Nanobody variants against dynein light chain roadblock-type 2

The target is dynein light chain roadblock-type 2 from Aphidini: MNDIHHEFEETVKRIQSHNGVDGVIVVNNNGDLITSTLDMRSSVNNAEMMSKLADNAKGFVRNLDPTNELTVLRMGSKRREVLVAPGKFHLNIFFRQIIF

The starting nanobody, numbered sequentially along its chain, is: QVQLQESGGGLVAAGGSLRLSCAASGNVLSIYTVGWYRQAPGKERELVASITLAGRTTYADSVKGRFTISRDNAKNTVYLAMASLKPEDTAVYYCAAKPIYRRGGRLYVSGRYDYWGQGTQVTVSS

Predicted complex (target, then binder):
């Protein structure tokens, strides 16, 4: 059993079970927008910023272990959570409000 | 729909400069990427430079350091500043755009250049 894939699936299920997902952005590996549920200004700004963060996180994971790869970057704040999940040819960015 | 109109072409001596403009009209808020292509007689059209709505740029190796692409969203215009021009830069220059679509409440960016201008001639004399 691949524990990394199972952990990612369980993380996605947990997030989906706690409603509040209010935005999705998909970017290509160069950080260019592919699709988004947000407005154009938010989509462009977030795609650029999150792509830079994801590239840094990927580099950190590979530096620690060159045979490893980033599966998810999760950023929590007082009111919001952002998940960045690399795919084969793209990057998925999820926005969620934190609901009690 | 989007219409693109190039301007600023002409004849210039080697070592000189020109600034091309690409003015967009119509549904201009739907434009994500603008690219400049050029085509010399008997050659394939080649991408020279591109700029996205976020300001991310690309350049062909043959023009790096000499050409600068920029974007003025208030005027819906993209510029190509060409410096240190060489006879090999002689071509028809086209601007092209990749649009954003809205479908089913989502934005989608085209993977290809769907809109093209008519072209402007640039001639660099020896």
């Amino acid at each position: 059993m691949n524990d990394i894939h199972h952990e990612f699936e369980e993380t996605v299920k947990r997030i989906q079970s706690h409603n509040g997902v209010d935005g999705v952005i998909v970017v290509n590996n160069n950080g260019d927008l592919i699709t988004s549920t947000l407005d154009m200004r938010s989509s462009v700004n977030n795609a650029e910023m999150m792509s830079k963060l994801a590239d840094n996180a990927k580099g950190f994971v590979r530096n620690l272990d060159p045979t490893n790869e980033l599966t998810v970057l999760r950023m929590g704040s007082k009111r919001r959570e952002v998940l960045v999940a690399p795919g084969k040819f793209h990057l998925n960015i999820f926005f969620r409000q934190i609901i009690f | 729909q989007v219409q693109l109109q190039e301007s600023g072409g002409g004849l210039v001596a080697a070592g000189g400069s020109l600034r091309l403009s690409c003015a967009a009209s119509g549904n201009v808020l739907s434009i994500y990427t603008v690219g400049w292509y050029r085509q010399a007689p008997g050659k394939e059209r080649e991408l020279v430079a591109s700029i996205t709505l976020a300001g991310r740029t690309t350049y062909a190796d043959s023009v790096k350091g000499r050409f600068t692409i920029s974007r003025d969203n208030a005027k819906n215009t993209v510029y190509l500043a060409m410096a240190s021009l060489k006879p090999e830069d002689t071509a028809v220059y086209y601007c092209a755009a990749k649009p954003i679509y809205r479908r089913g409440g989502r934005l989608y960016v085209s993977g290809r250049y769907d809109y093209w201008g008519q072209g402007t001639q640039v001639t660099v004399s020896s």

All structures and binding outcomes here are computed predictions, untested by experiment.

1. The first variant is Y32W+Y108N. In CDR1, Y32 hydrogen-bonds to the backbone of target L33 and packs against L33 and V44, while Y108 in CDR3 rests on target T35. Predicted binding is greatly reduced, and no reliable pose emerges. Tryptophan lacks the tyrosine hydroxyl and asparagine lacks the ring, so either mutation could be responsible.

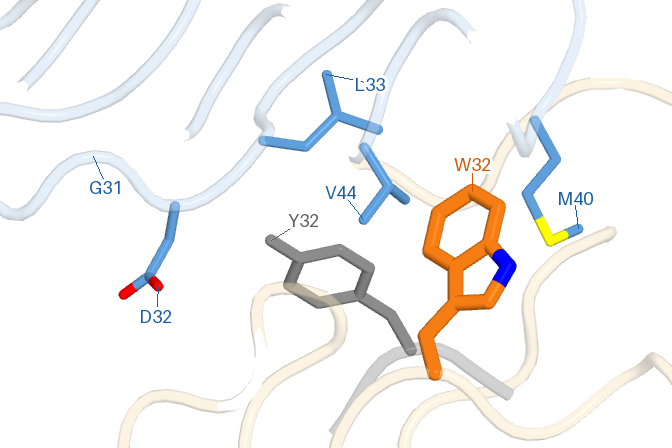
Y32W beside target D32, L33 and V44, with the old side chain gray, the new one orange and target residues blue. Each close-up shows one of several predicted models, with close polar atoms joined by dashes; the text goes by what most predictions agree on, which may be fewer bonds.

2. L53Q replaces a CDR2 leucine that lies against M40 and V44 on a target helix. Predicted binding is reduced. Glutamine only grazes target L33 and V44, and its polar amide is probably a poor match for this greasy surface.

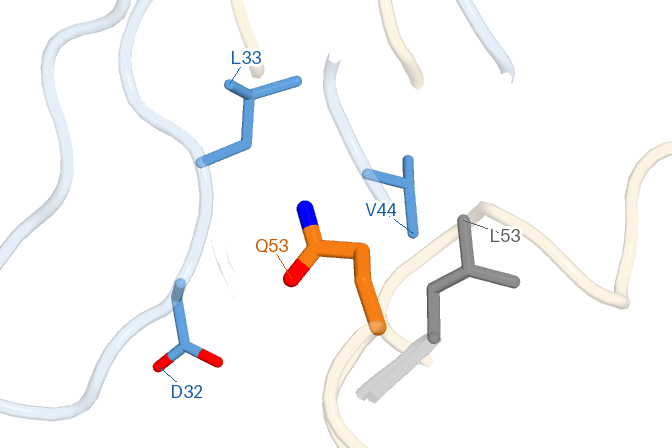
L53Q with target D32, L33 and V44.

3. Next door in CDR2, A54S alters a residue just within reach of target V44 and E48. Predicted binding is unchanged. Serine makes the same marginal contacts, so the added hydroxyl seems to find little to do.

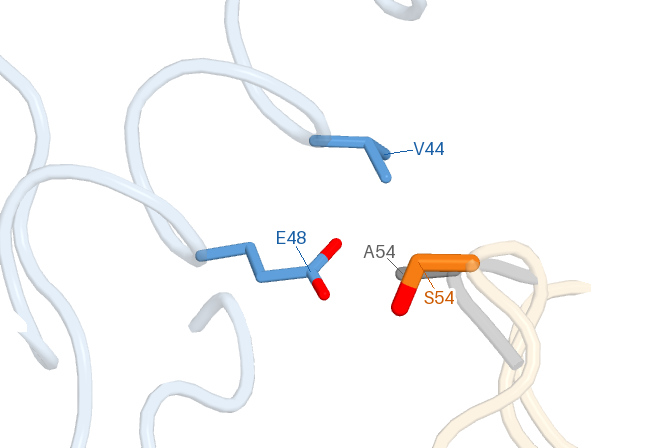
A54S near target V44 and E48.

4. V109I adds one carbon to a CDR3 valine that packs against target L33 and I34 and pairs with I34 backbone to backbone. Predicted binding is sharply reduced. The model cannot place the complex with confidence. I suspect the fit is tight, with the backbone pairing leaving little room for a larger side chain.

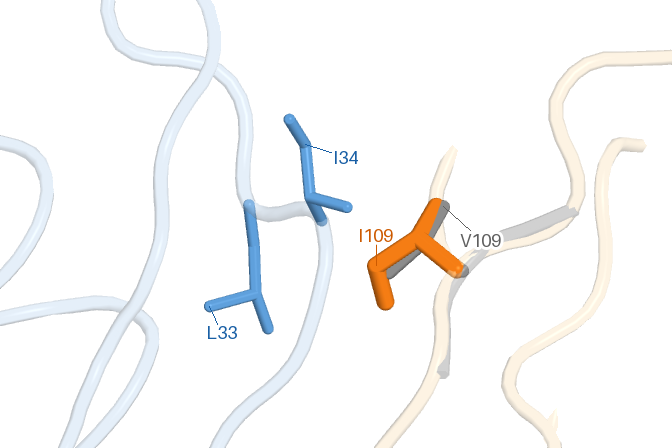
V109I against target L33 and I34.

5. L53P+I100G changes two residues that meet at target M40: L53, which also covers V44, and I100 from CDR3. The result is greatly reduced predicted binding, without a dependable pose. Both mutations remove hydrophobic surface and alter backbone flexibility, and their effects cannot be separated.

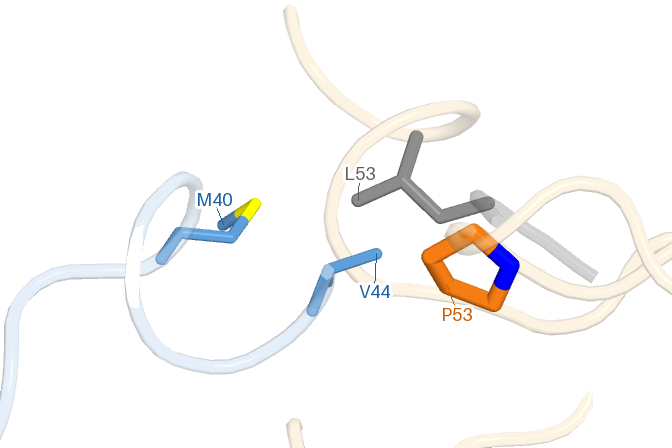
L53P beside target M40 and V44.

6. A54H puts a ring where alanine skims target V44 and E48. Predicted binding stays essentially unchanged. Histidine does pack against both residues, and binder Y108 picks up target H5, but the extra contact brings no net gain. With serine also tolerated, position 54 looks permissive.

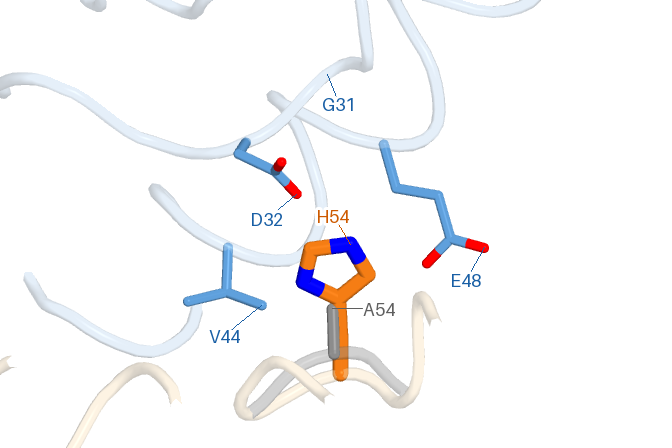
A54H with target V44 and E48.

7. V109M tries a longer, unbranched side chain in place of the valine on target L33 and I34. Predicted binding is reduced, though less than with isoleucine. Methionine keeps L33 but loses both the packing and the backbone hydrogen bond with I34, while binder Y32 gains contact with target D32. Its flexibility may soften the cost, but both larger residues suggest that valine's size suits this spot.

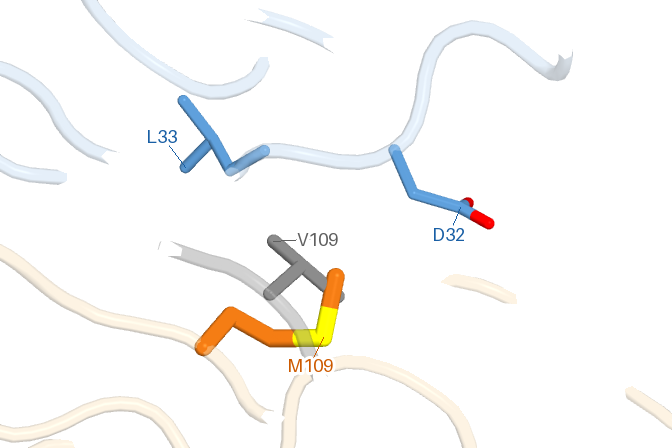
V109M near target D32 and L33.

8. R106Q removes the charge from a CDR3 arginine that leans on target T37. This leaves predicted binding unchanged. Glutamine keeps T37 and also reaches target V12, so the positive charge appears dispensable.

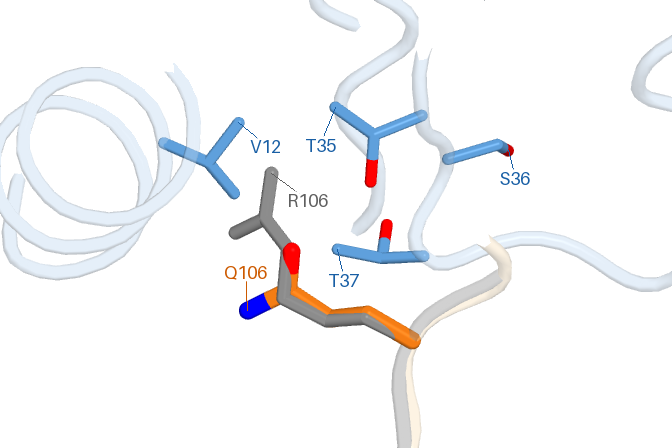
R106Q with target V12 and T37.

9. R106K+V109I pairs a lysine at the position touching target T37 with isoleucine at the one gripping target L33 and I34. Predicted binding is heavily reduced, and the pose is uncertain. V109I did as much alone, so we learn little about lysine.

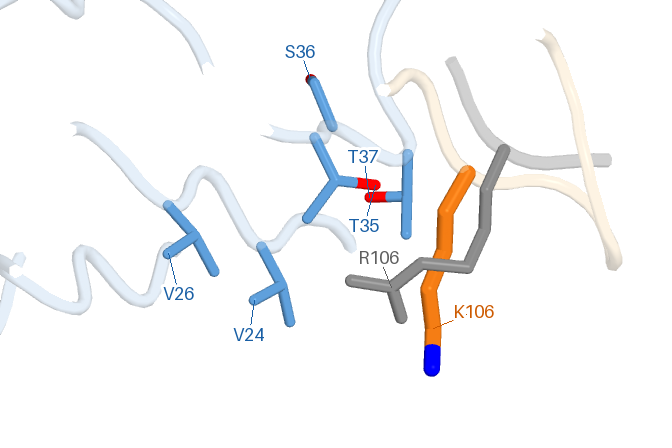
R106K beside target T35, S36 and T37.

10. L53T shortens the leucine covering target M40 and V44. Predicted binding is reduced. With no trustworthy pose I can only infer the cause, but threonine, like glutamine, brings polarity to a patch that seems to favor hydrocarbon.

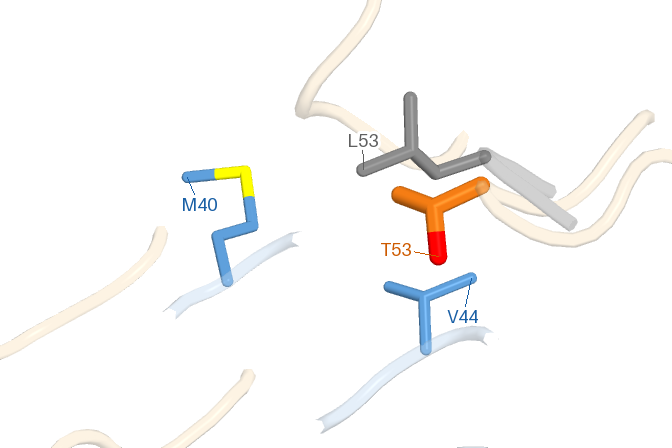
L53T with target M40 and V44.

11. R106L makes the side chain on target T37 purely hydrophobic. Predicted binding is improved, and this variant becomes the template. Leucine packs against target E9, V12 and T37. Elsewhere, binder R56 gains a salt bridge to target E48, Y32 contacts target D32, and Y108 contacts target H5. Since glutamine also reached V12 without benefit, nonpolar packing is the likely advantage.

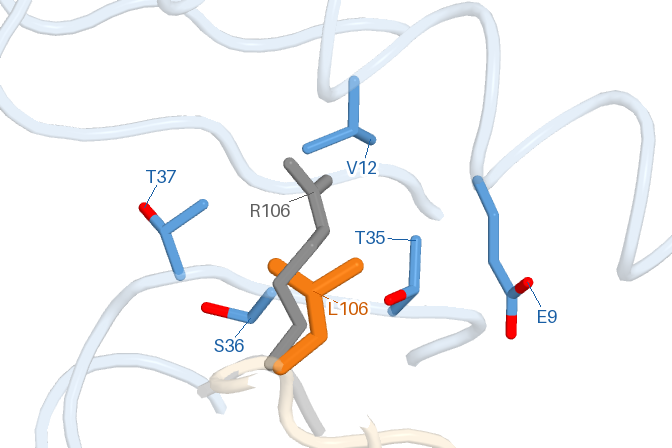
R106L among target E9, V12 and T37.

12. T52V swaps a hydroxyl for a methyl on a CDR2 residue that brushes target D32. Again predicted binding is improved, and the new template carries T52V+R106L. Valine makes only glancing contact with target D32 and E48, which does not explain the gain. An effect on the loop's own packing is possible.

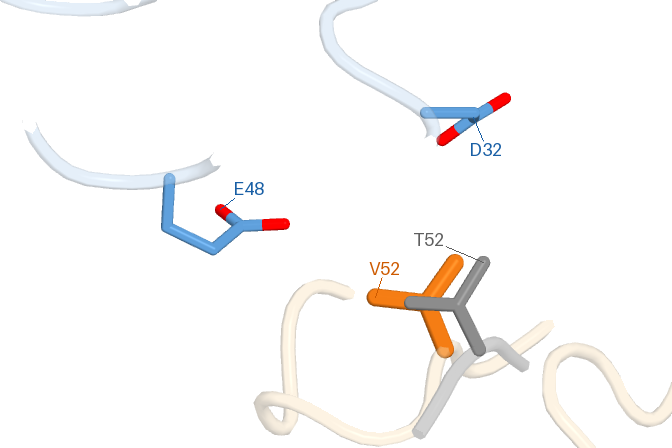
T52V near target D32 and E48.

13. L106I+G111P changes two CDR3 residues. In the template, L106 packs against target E9 and T37, and G111 has no persistent target contact. The pair gives improved predicted binding, and both mutations join the template. Isoleucine trades T37 for target F8 while keeping E9. Binder Y101 now packs against H5 on that same target helix, and R103 hydrogen-bonds to it. Proline stays clear of the target and might stiffen the loop, but this variant cannot apportion the credit.

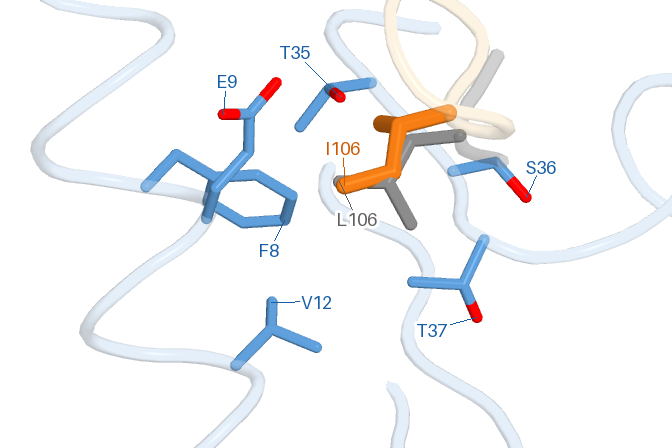
L106I among target F8, E9, V12 and T37.

14. L107H alters a CDR3 leucine whose backbone hydrogen-bonds to target T35 and S36 and whose side chain meets target M40. Predicted binding is reduced. Histidine keeps S36 and M40, touches target D39 and bonds to the backbone of target L38, and binder R103 and Y108 gain contacts with target E9. However, the T35 bond is gone, as is the one from binder R56 to target G31. The new contacts apparently cannot make up for these losses and a more polar neighbor for M40.

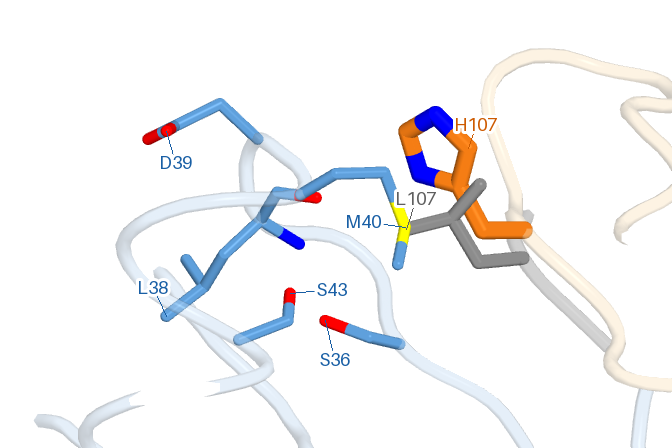
L107H with target S36, L38, D39 and M40.

15. L53D+R56S changes two CDR2 residues. L53 covers target M40 and V44, while R56 bonds to the backbone of target N30 and G31 and forms salt bridges with D32 and E48. Predicted binding is strongly reduced. Aspartate scarcely reaches M40 and serine scarcely reaches E48. Binder I106 shifts from target F8 toward V12 and K13, and R103 lets go of target H5. Either a charge on the hydrophobic patch or the lost arginine network could account for the drop.

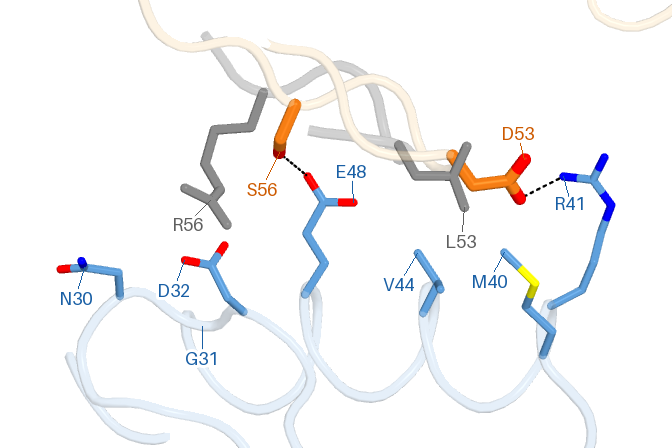
L53D+R56S with target N30, G31, D32, M40, V44 and E48.

16. Y32R replaces the tyrosine that packs against target D32 and L33 and bonds to the L33 backbone. On its own, this mutation leaves predicted binding greatly reduced. Despite the nearby acid, arginine makes no lasting target contact. Binder V52 settles against target D32, but R56 loses its G31 bond and both salt bridges. The tyrosine probably helps seat this whole part of the interface.

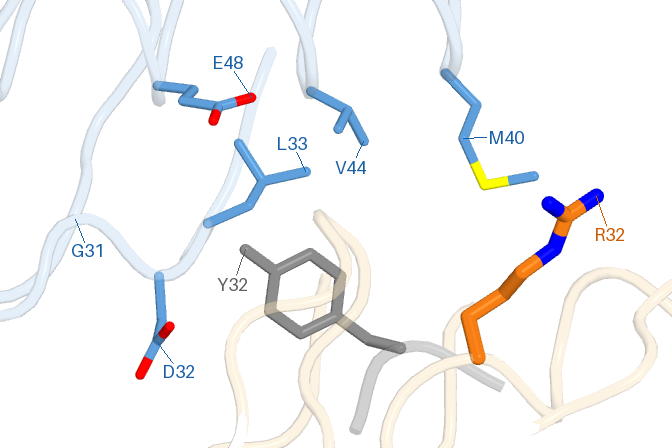
Y32R near target G31, D32, L33 and E48.

17. Y32L+A54I places aliphatic residues at the tyrosine on target D32 and L33 and at the alanine now resting on target E48. Predicted binding is much reduced. Isoleucine packs against target V44, N45 and E48, but leucine only brushes L33 and V44 and cannot supply the tyrosine's hydrogen bond. Binder R103 gains a salt bridge to target E9, while the bonds from R56 to target G31 and from Y101 and R103 to target H5 disappear. Earlier variants point to Y32L as the likelier cause, though A54I is untested alone.

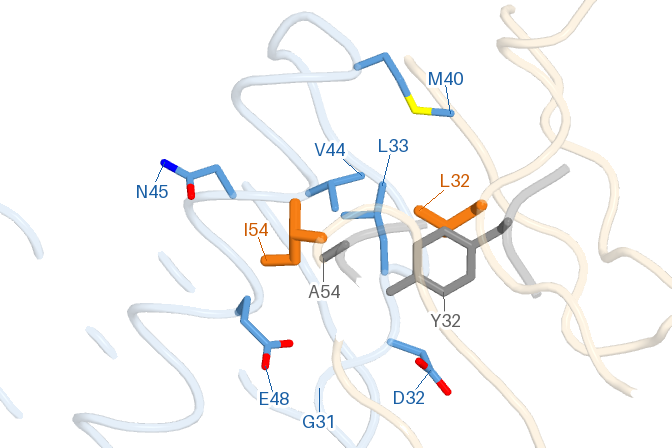
Y32L+A54I with target D32, L33, V44, N45 and E48.

18. I106L restores leucine where isoleucine packs against target F8 and E9, leaving P111 in place. Predicted binding is reduced. Leucine sits on target E9, V12 and T37, and binder Y101 and R103 lose their packing and hydrogen bond, respectively, with target H5. Isoleucine therefore matters in this background, perhaps because its branching sets CDR3 against the helix. The proline's own contribution remains unresolved.

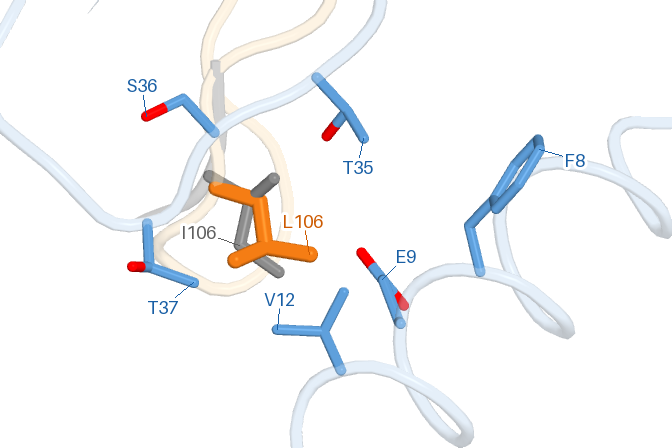
I106L among target F8, E9, V12 and T37.

19. Y101L+R102I changes adjacent CDR3 residues. Y101 packs against and hydrogen-bonds to target H5, whereas R102 only skirts target L38 and M40. Here too, predicted binding is reduced. Leucine hardly reaches H5, isoleucine has no consistent target contact, and binder R103 loses its H5 bond. The weakened hold on H5 is a plausible cause, but neither mutation is isolated.

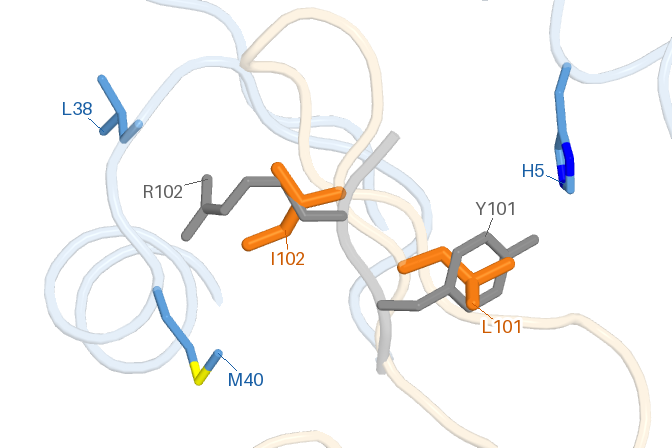
Y101L+R102I near target H5, L38 and M40.

The best design is the template from variant 13, carrying T52V+R106I+G111P relative to the start. Its interface is confidently modelled, and its predicted binding is greatly improved: QVQLQESGGGLVAAGGSLRLSCAASGNVLSIYTVGWYRQAPGKERELVASIVLAGRTTYADSVKGRFTISRDNAKNTVYLAMASLKPEDTAVYYCAAKPIYRRGGILYVSPRYDYWGQGTQVTVSS

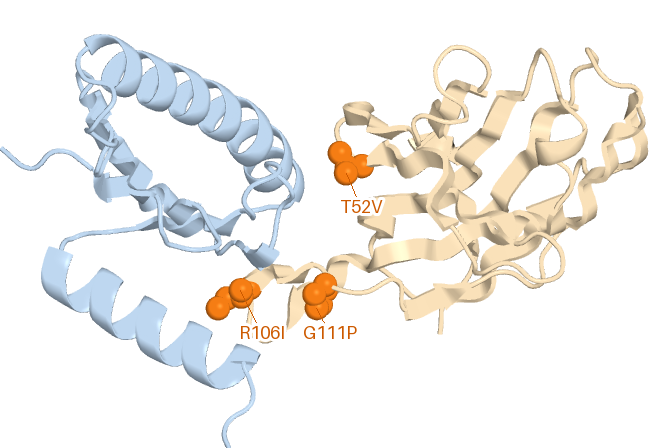
The final complex, with the target pale blue, the nanobody pale orange and side chains that differ from the start as orange spheres.

The predictions favor a CDR3 whose backbone bonds to target strand I34 to S36, with leucine at binder position 107 and a compact valine at 109. Target M40 and V44 want hydrophobic cover: binder L53 meets both, while L29, S30, I100 and L107 also surround M40. At target loop N30 to L33, the model prefers the ring and hydroxyl of binder Y32, alongside R56, which bridges to target D32 and E48.

Against the target helix bearing H5, F8 and E9, position 106 does best with a nonpolar side chain, isoleucine above leucine. Binder Y101, R103 and Y108 supply packing and hydrogen bonds there, and R103 forms a salt bridge with target D3. Valine is favored over threonine at 52 for unclear reasons, P111 is retained without evidence of its own, and 54 accepts serine or histidine without gain. The predictions argue against enlarging V109, replacing Y32, or putting polar side chains at 53 or 107, even where the replacement makes new contacts.